Engineer: The target is the delta subunit of Spiroplasma DNA-directed RNA polymerase, possibly just one domain of it: MQNETLIEIAYSFLCKKEKSSFNEIWTHVKKQCNISKENEEKFAGELYTGMILNANFFLKNDKFWYKRSEVSLEEIKEQLTRVEIPSNKEDE

The starting nanobody, numbered sequentially along its chain, is: QVQLVESGGGSVQAGGSLRLSCAASGQTLGISLYGWFRQAPGKEREGVAALWEALDRTYYADSVKGRFTVSLDNAKNTVYLQMNSLKPEDTALYYCAAGVRLSGDPLSPERYAYWGQGTQVTVSA

Predicted starting complex, target first:
Amino acid sequence: MQNETLIEIAYSFLCKKEKSSFNEIWTHVKKQCNISKENEEKFAGELYTGMILNANFFLKNDKFWYKRSEVSLEEIKEQLTRVEIPSNKEDE
Amino acid sequence: QVQLVESGGGSVQAGGSLRLSCAASGQTLGISLYGWFRQAPGKEREGVAALWEALDRTYYADSVKGRFTVSLDNAKNTVYLQMNSLKPEDTALYYCAAGVRLSGDPLSPERYAYWGQGTQVTVSA
């Protein structure tokens, strides 16, 4: 089973909801994939990282995950303006 | 990109309690792992407690289990370490750390990208 399969199952679950915590998504994915206890940390970490990098998922400041297509441009802009801007610390 | 500022350190007699705080600021979105580490003079830095926020899962070194509790206030982006039944061997500089990924030992310092400056805890006999 590859990270793509975990991501697809996670997205399918999120599509049934307005928003979801990572814990809810992970609990569903773990059950669907019958992931053993010794592999939980590995696959949960891979899923979390995959969700951060995947364009279909959006993590809001309330720590819930949303479908990116359902987040307005105004909400995205508002969230970006509330975050401290670190780019000045990466001067090259 | 993330700044961590510890507070709450100090001196206390054995058997006492202290609560450390770690305020996180900056680009904290996506931070999912917080850890507390400590370093006594002449010793290597060791993991004390960790919290994987996304799964609400905690981890403790055997030496502190039952005495220390890690927690997070998401509204304040502040991580706490409640230290009870303190012993002289708990004397150390305590560091807060933060990371994004969780693979490997959450009490291992290489899991963490961001570190605070530390707060001193001194426990007298």

Analyst: All structures and binding effects here are computed predictions, not laboratory measurements.

Engineer: Does R57F, in CDR2, improve the predicted affinity?

Analyst: No, predicted affinity is steady. The binder's Arg57 forms a salt bridge with the target's Glu40 but also sits near the like charge of its Lys30. Phenylalanine gives up both and rests against the target's Glu41 as the pose shifts. Losing an attraction and a repulsion together may even out. The starting design remains the current lead.

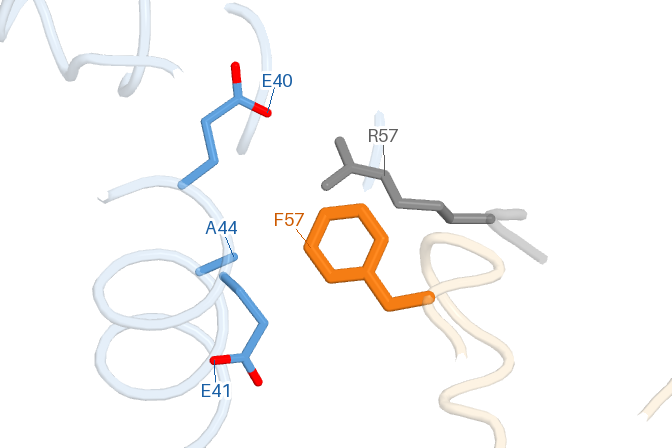
R57F beside the target's Glu40, Glu41 and Ala44, with the old side chain gray, the new one orange and target residues blue. The close-ups each come from a single predicted structure, whose polar contacts are dashed; the text follows the consensus of the predictions, so the two can differ.

Engineer: What is your best estimate for G26Y/L55F/L102S: does it strengthen, weaken or preserve binding?

Analyst: Weakens, by this estimate, and the variant cannot be placed reliably. In the current lead, Leu55 of CDR2 nestles against the target's Phe22, Asn23 and Trp26. Gly26 in CDR1 has no lasting contact, and Leu102 in CDR3 only grazes the target's Gly45. A rigid ring may fit poorly where leucine sits, but any of the edits could be responsible.

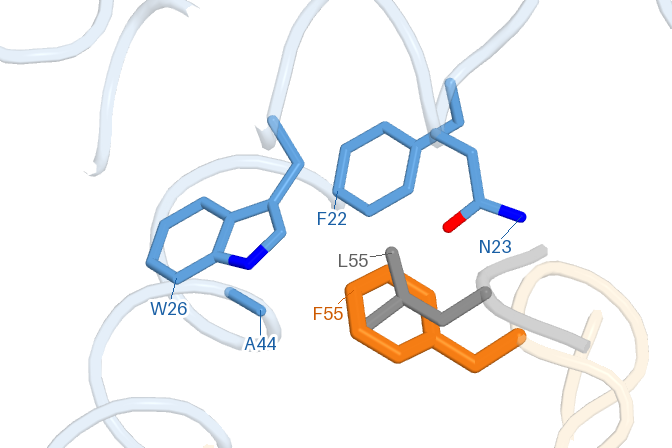
L55F with the target's Phe22, Asn23, Trp26 and Ala44.

Engineer: Rank S32M against the current lead: which is predicted to bind more strongly?

Analyst: The current lead is. Its Ser32, in CDR1, lies against the target's Tyr48, and with methionine there no dependable pose emerges. Since this is a lone edit, it suggests that the space beside that ring is too tight for a long side chain. Serine stays.

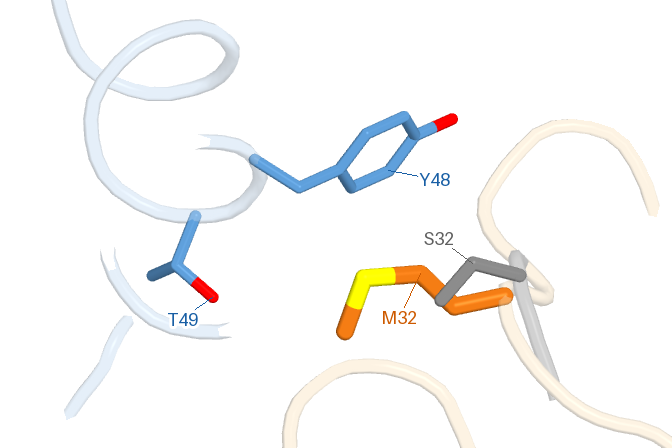
S32M with the target's Tyr48 and Thr49.

Engineer: Is W52V/G104Y/R111N expected to bind better, worse or the same?

Analyst: Worse, in the prediction, with its placement uncertain. Trp52 in CDR2 covers the target's Glu41, Ala44 and Gly45, a helical stretch where small side chains leave room for a broad ring. Valine would cover much less. Neither Gly104 nor Arg111 in CDR3 has a persistent contact, so losing tryptophan is the likeliest cause, though it is not tested alone.

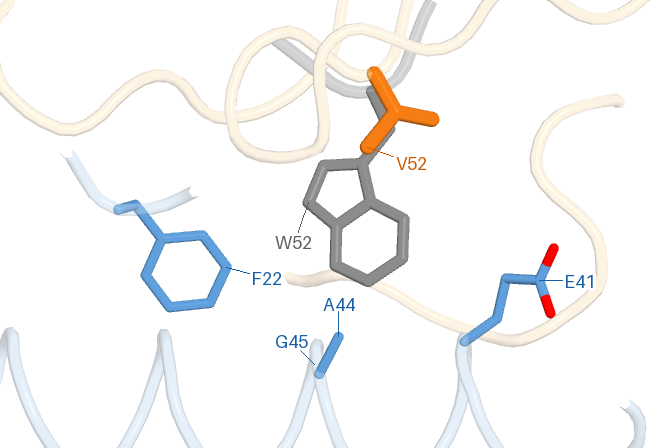
W52V with the target's Phe22, Glu41, Ala44 and Gly45.

Engineer: Give a verdict on R111Y: tighter, looser or the same predicted binding?

Analyst: Tighter, as modelled, and it becomes the current lead. Neither arginine nor tyrosine at this CDR3 position touches the target consistently. The pose shifts, however: the binder's Leu29 gains a backbone hydrogen bond to the target's Lys63, and its Val100 meets the target's Tyr48. The benefit seems indirect, perhaps from a change in how the loop sits.

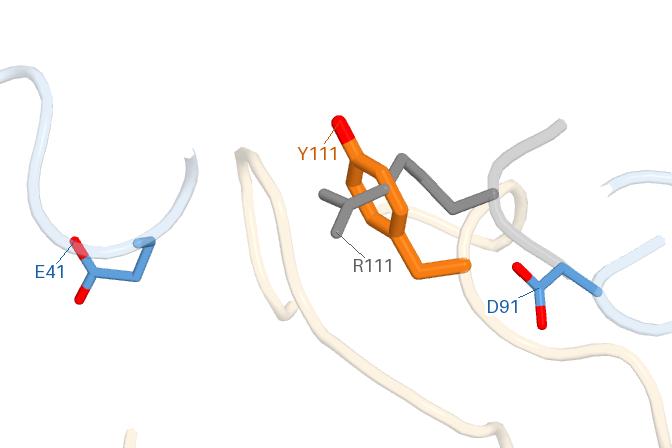
R111Y with the target's Glu41 and Asp91.

Engineer: If E110S were made next door, would predicted binding suffer?

Analyst: No, it is expected to hold steady. The binder's position 110 has no stable contact as either glutamate or serine, which is probably why removing the charge matters little. The edit is not kept.

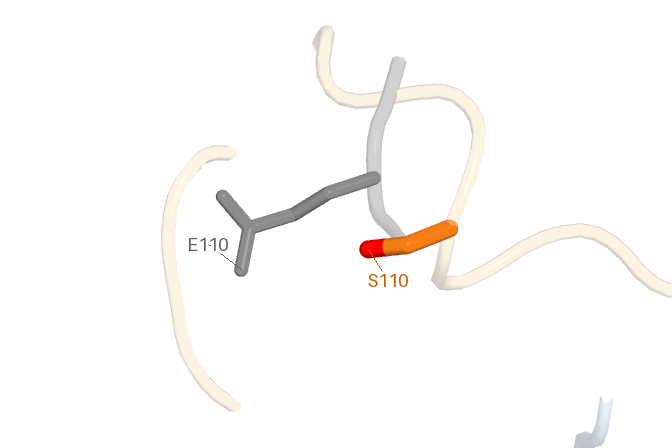
E110S, with no target residue near enough to draw.

Engineer: Does L29A/G30A/A54L improve the computed affinity?

Analyst: Yes, computed affinity improves, making this the current lead. In CDR1, Leu29 touched the target's Leu59 and Val83 and hydrogen-bonded to its Lys63, whereas the smaller Ala29 sits against Leu59 and Asn61. Ala30 preserves glycine's backbone hydrogen bond to the target's Tyr48. In CDR2, Leu54 loses a backbone bond to the target's Asn23 but offers more nonpolar surface to the same Phe22 and Tyr48 rings that alanine touched.

The binder also resettles. Its Glu53 gains a salt bridge with Lys63, its Leu55 moves from Phe22 toward Glu40 and Ala44, its Arg57 escapes the repulsion from Lys30, and its Val100 leaves Tyr48. No single edit can take the credit.

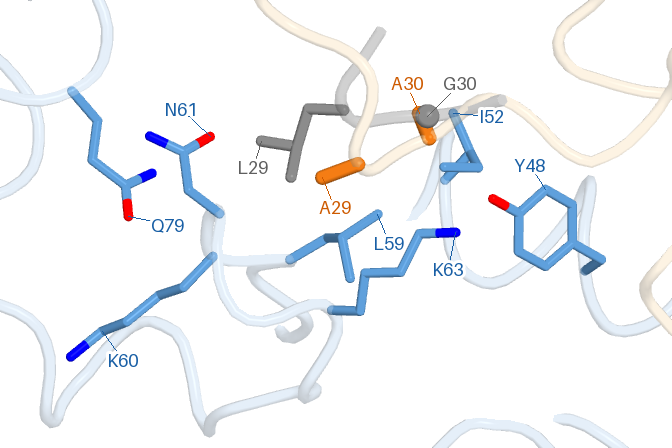
L29A and G30A with the target's Tyr48, Ile52, Leu59, Lys60, Asn61, Lys63 and Gln79.

Engineer: By your estimate, does L55A/R57Y/R101S strengthen, weaken or preserve binding?

Analyst: It weakens binding greatly, by this estimate, leaving no trustworthy pose. The current lead's Leu55 fills the space among the target's Trp26, Glu40, Glu41 and Ala44. Its Arg57 now pairs with both glutamates, and its Arg101, in CDR3, leans on the target's Thr49. Shortening two side chains and removing positive charge from an acidic patch plausibly costs too much at once.

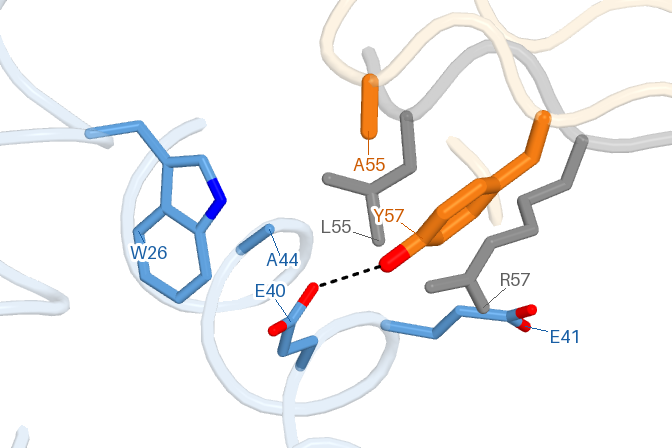
R57Y and L55A with the target's Trp26, Glu40, Glu41 and Ala44.

Engineer: How does A30L/S32D/L54T rank against the current lead in predicted binding?

Analyst: The current lead appears far stronger, and the variant has no reliable placement. All the edited residues normally contact the target's Tyr48. Leucine at 30 may crowd the backbone hydrogen bond, aspartate at 32 brings a charge against the ring, and threonine at 54 offers less nonpolar surface to Tyr48 and Phe22. Their separate costs are unknown.

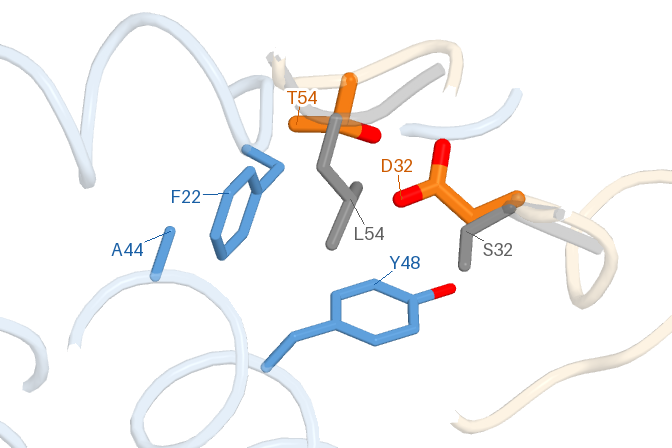
L54T and S32D, laid onto the earlier design's pose, with the target's Phe22, Ala44 and Tyr48.

Engineer: On this current lead, is E110S predicted to bind better, worse or the same?

Analyst: The same, in the prediction. Even in the shifted pose, neither side chain at the binder's position 110 engages the target. The current lead is unchanged.

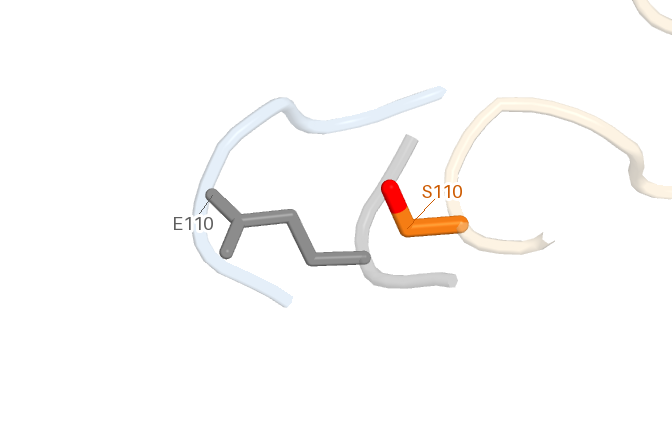
E110S, again with no target residue within drawing range.

Engineer: What is the verdict on L102R/E110S/A113N: tighter, looser or the same modelled binding?

Analyst: Tighter, as modelled, so all these CDR3 edits enter the current lead. Leu102 only brushed the target's Gly45, while Arg102 reaches its Glu41 to form a salt bridge. Asn113 meets the target's Pro86, where alanine had no regular contact. Ser110 still makes none and was neutral alone, so the gain probably comes from one or both of the other edits.

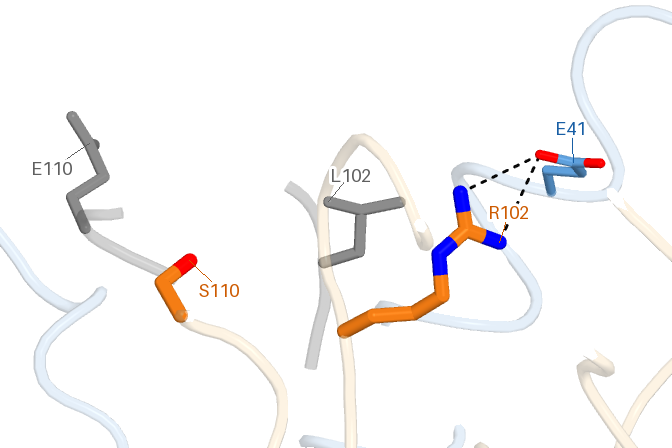
L102R and E110S with the target's Glu41.

Engineer: Would predicted binding suffer with L55Y/V100N/R102A?

Analyst: Yes, it is expected to suffer badly, and the pose becomes uncertain. Alanine cannot keep the binder's Arg102 salt bridge to Glu41. Asparagine puts a polar group where Val100 meets the target's nonpolar Ile52 and Pro86. Tyrosine may be too bulky for Leu55's niche beside the target's Trp26, which would fit the earlier phenylalanine result, though neither ring is tried alone.

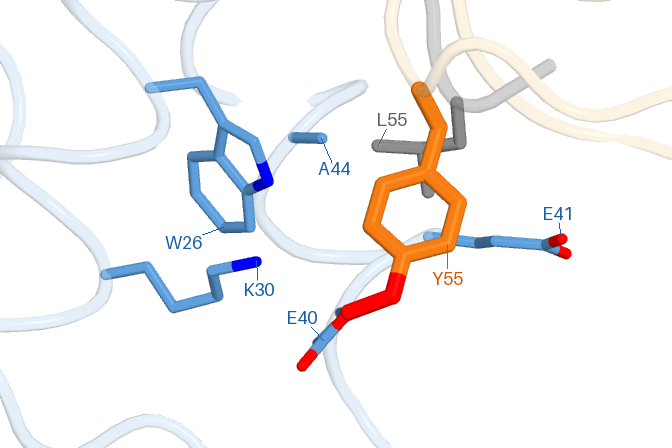
L55Y with the target's Trp26, Lys30, Glu40, Glu41 and Ala44.

Engineer: Does R101Q/Y111L/Y114F improve the predicted affinity?

Analyst: No, predicted affinity drops. Gln101 keeps arginine's contact with the target's Thr49 but not with its Asn88. In the current lead, Tyr111 now lies against the target's Glu90 and Tyr114 against its Pro86, and neither replacement holds on. Elsewhere, the binder's Gln27 loses contact with Arg82, and its Arg57 no longer fits closely against Glu41. CDR3 seems to need its long and polar aromatic side chains to hold the target's C-terminal loop.

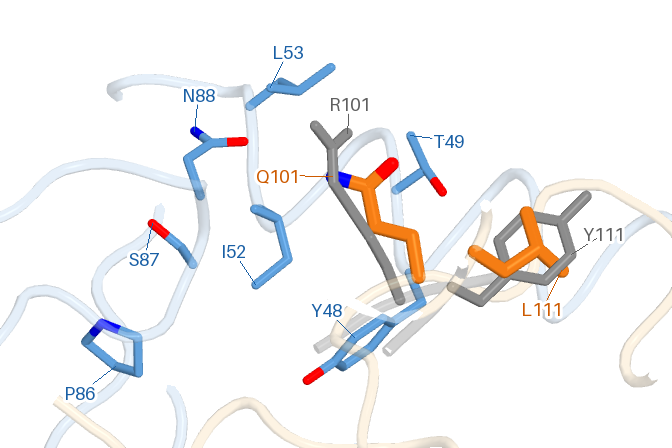
R101Q and Y111L with the target's Tyr48, Thr49, Ile52, Leu53, Pro86, Ser87 and Asn88.

Engineer: Would you estimate that A30G/Y111Q/N113A strengthens, weakens or preserves binding?

Analyst: Weakens, by this estimate. Gly30 retains the backbone bond to the target's Tyr48, but Gln111 and Ala113 let go of its Glu90 and Pro86. As the pose shifts, the binder's Arg101 leaves Thr49 and takes over the Glu41 salt bridge from Arg102. Its Asn74 gains a hydrogen bond to Lys63 and its Val100 returns to Tyr48, but these gains apparently do not cover the losses.

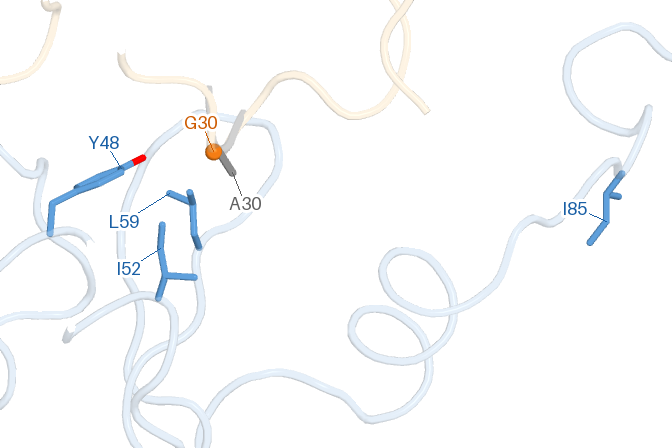
A30G with the target's Tyr48, Ile52, Leu59 and Ile85.

Engineer: Rank W52Y/E53K/R57Y against the current lead: which is predicted to bind more strongly?

Analyst: The current lead, by a wide margin, and the variant finds no convincing pose. Lysine at 53 would face the target's Lys63 with a like charge where glutamate made a salt bridge. Tyrosine at 57 gives up the ionic pairing with its Glu40 and Glu41, and tyrosine at 52 offers a smaller ring over its Ala44 and Gly45. An aromatic at 57 was tolerated in the starting design, so that edit should not be assumed to explain the drop.

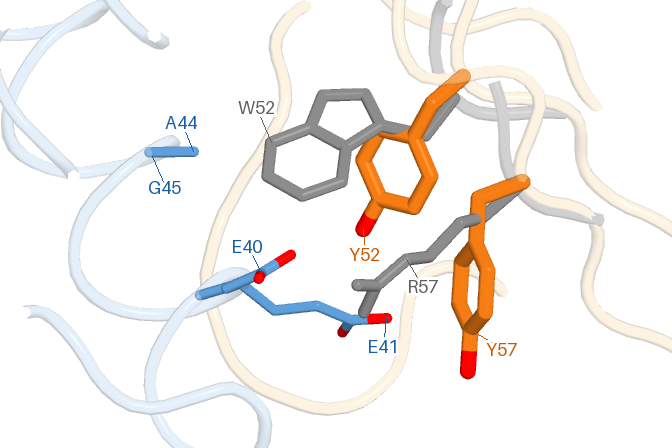
W52Y and R57Y, laid onto the earlier design's pose, with the target's Glu40, Glu41, Ala44 and Gly45.

Engineer: Is A30R/L54A/Y111R expected to bind better, worse or the same?

Analyst: Far worse, in the prediction. Arg30 loses the backbone bond to the target's Tyr48 and merely skims its Ile52 and Leu59. Ala54 still touches Phe22 and Tyr48, but with less bulk, and Arg111 has no hold on Glu90. The binder's Trp52 trades Glu41 for Phe22 and Tyr48, its Glu53 loses the Lys63 salt bridge, and its Leu55 leaves Glu40. A new backbone bond from Ala29 to Lys63 apparently cannot make up for this.

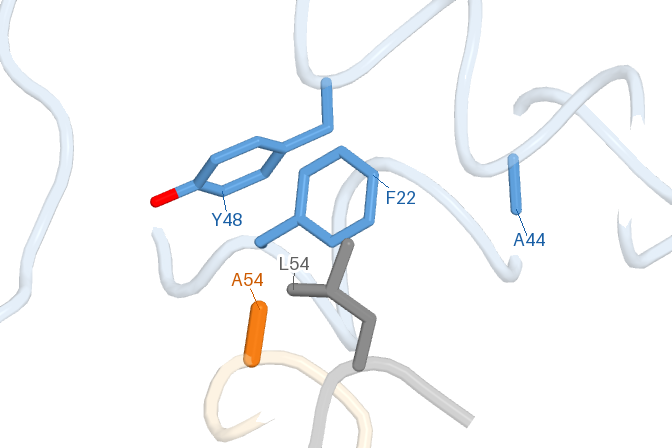
L54A with the target's Phe22, Ala44 and Tyr48.

Engineer: Which design comes out best overall?

Analyst: The one carrying L29A/G30A/A54L/L102R/E110S/R111Y/A113N. It is predicted to bind far better than the start, with a confidently modelled interface. Its sequence is: QVQLVESGGGSVQAGGSLRLSCAASGQTAAISLYGWFRQAPGKEREGVAALWELLDRTYYADSVKGRFTVSLDNAKNTVYLQMNSLKPEDTALYYCAAGVRRSGDPLSPSYYNYWGQGTQVTVSA

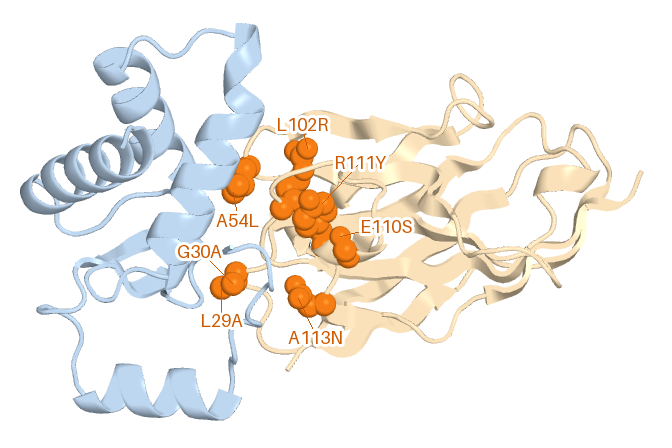
The whole final complex, with the target pale blue, the binder pale orange and side chains that differ from the start as orange spheres.

Engineer: What does this target want from a binder?

Analyst: The predictions favor nonpolar cover for its helical face: the binder's Trp52 over Ala44 and Gly45, Leu54 against Phe22 and Tyr48, and Leu55 beside Trp26. Near Tyr48 they favor small binder residues at 30 and 32, preserving the backbone hydrogen bond from 30. Charges should be complementary, with the binder's Arg57 and Arg102 at the Glu40 and Glu41 patch and its Glu53 opposite Lys63. Along the target's C-terminal loop, they favor Val100, Arg101, Tyr111, Asn113 and Tyr114 in CDR3, while position 110 accepts glutamate or serine.

They disfavor bulk at the binder's 30 or 32, smaller side chains at 52 or 54, rings or alanine at 55, positive charge at 53, and replacing Tyr111. Most of these preferences come from combined edits, so the clearest predictions for single positions are to keep methionine out of 32 and to prefer tyrosine over arginine at 111.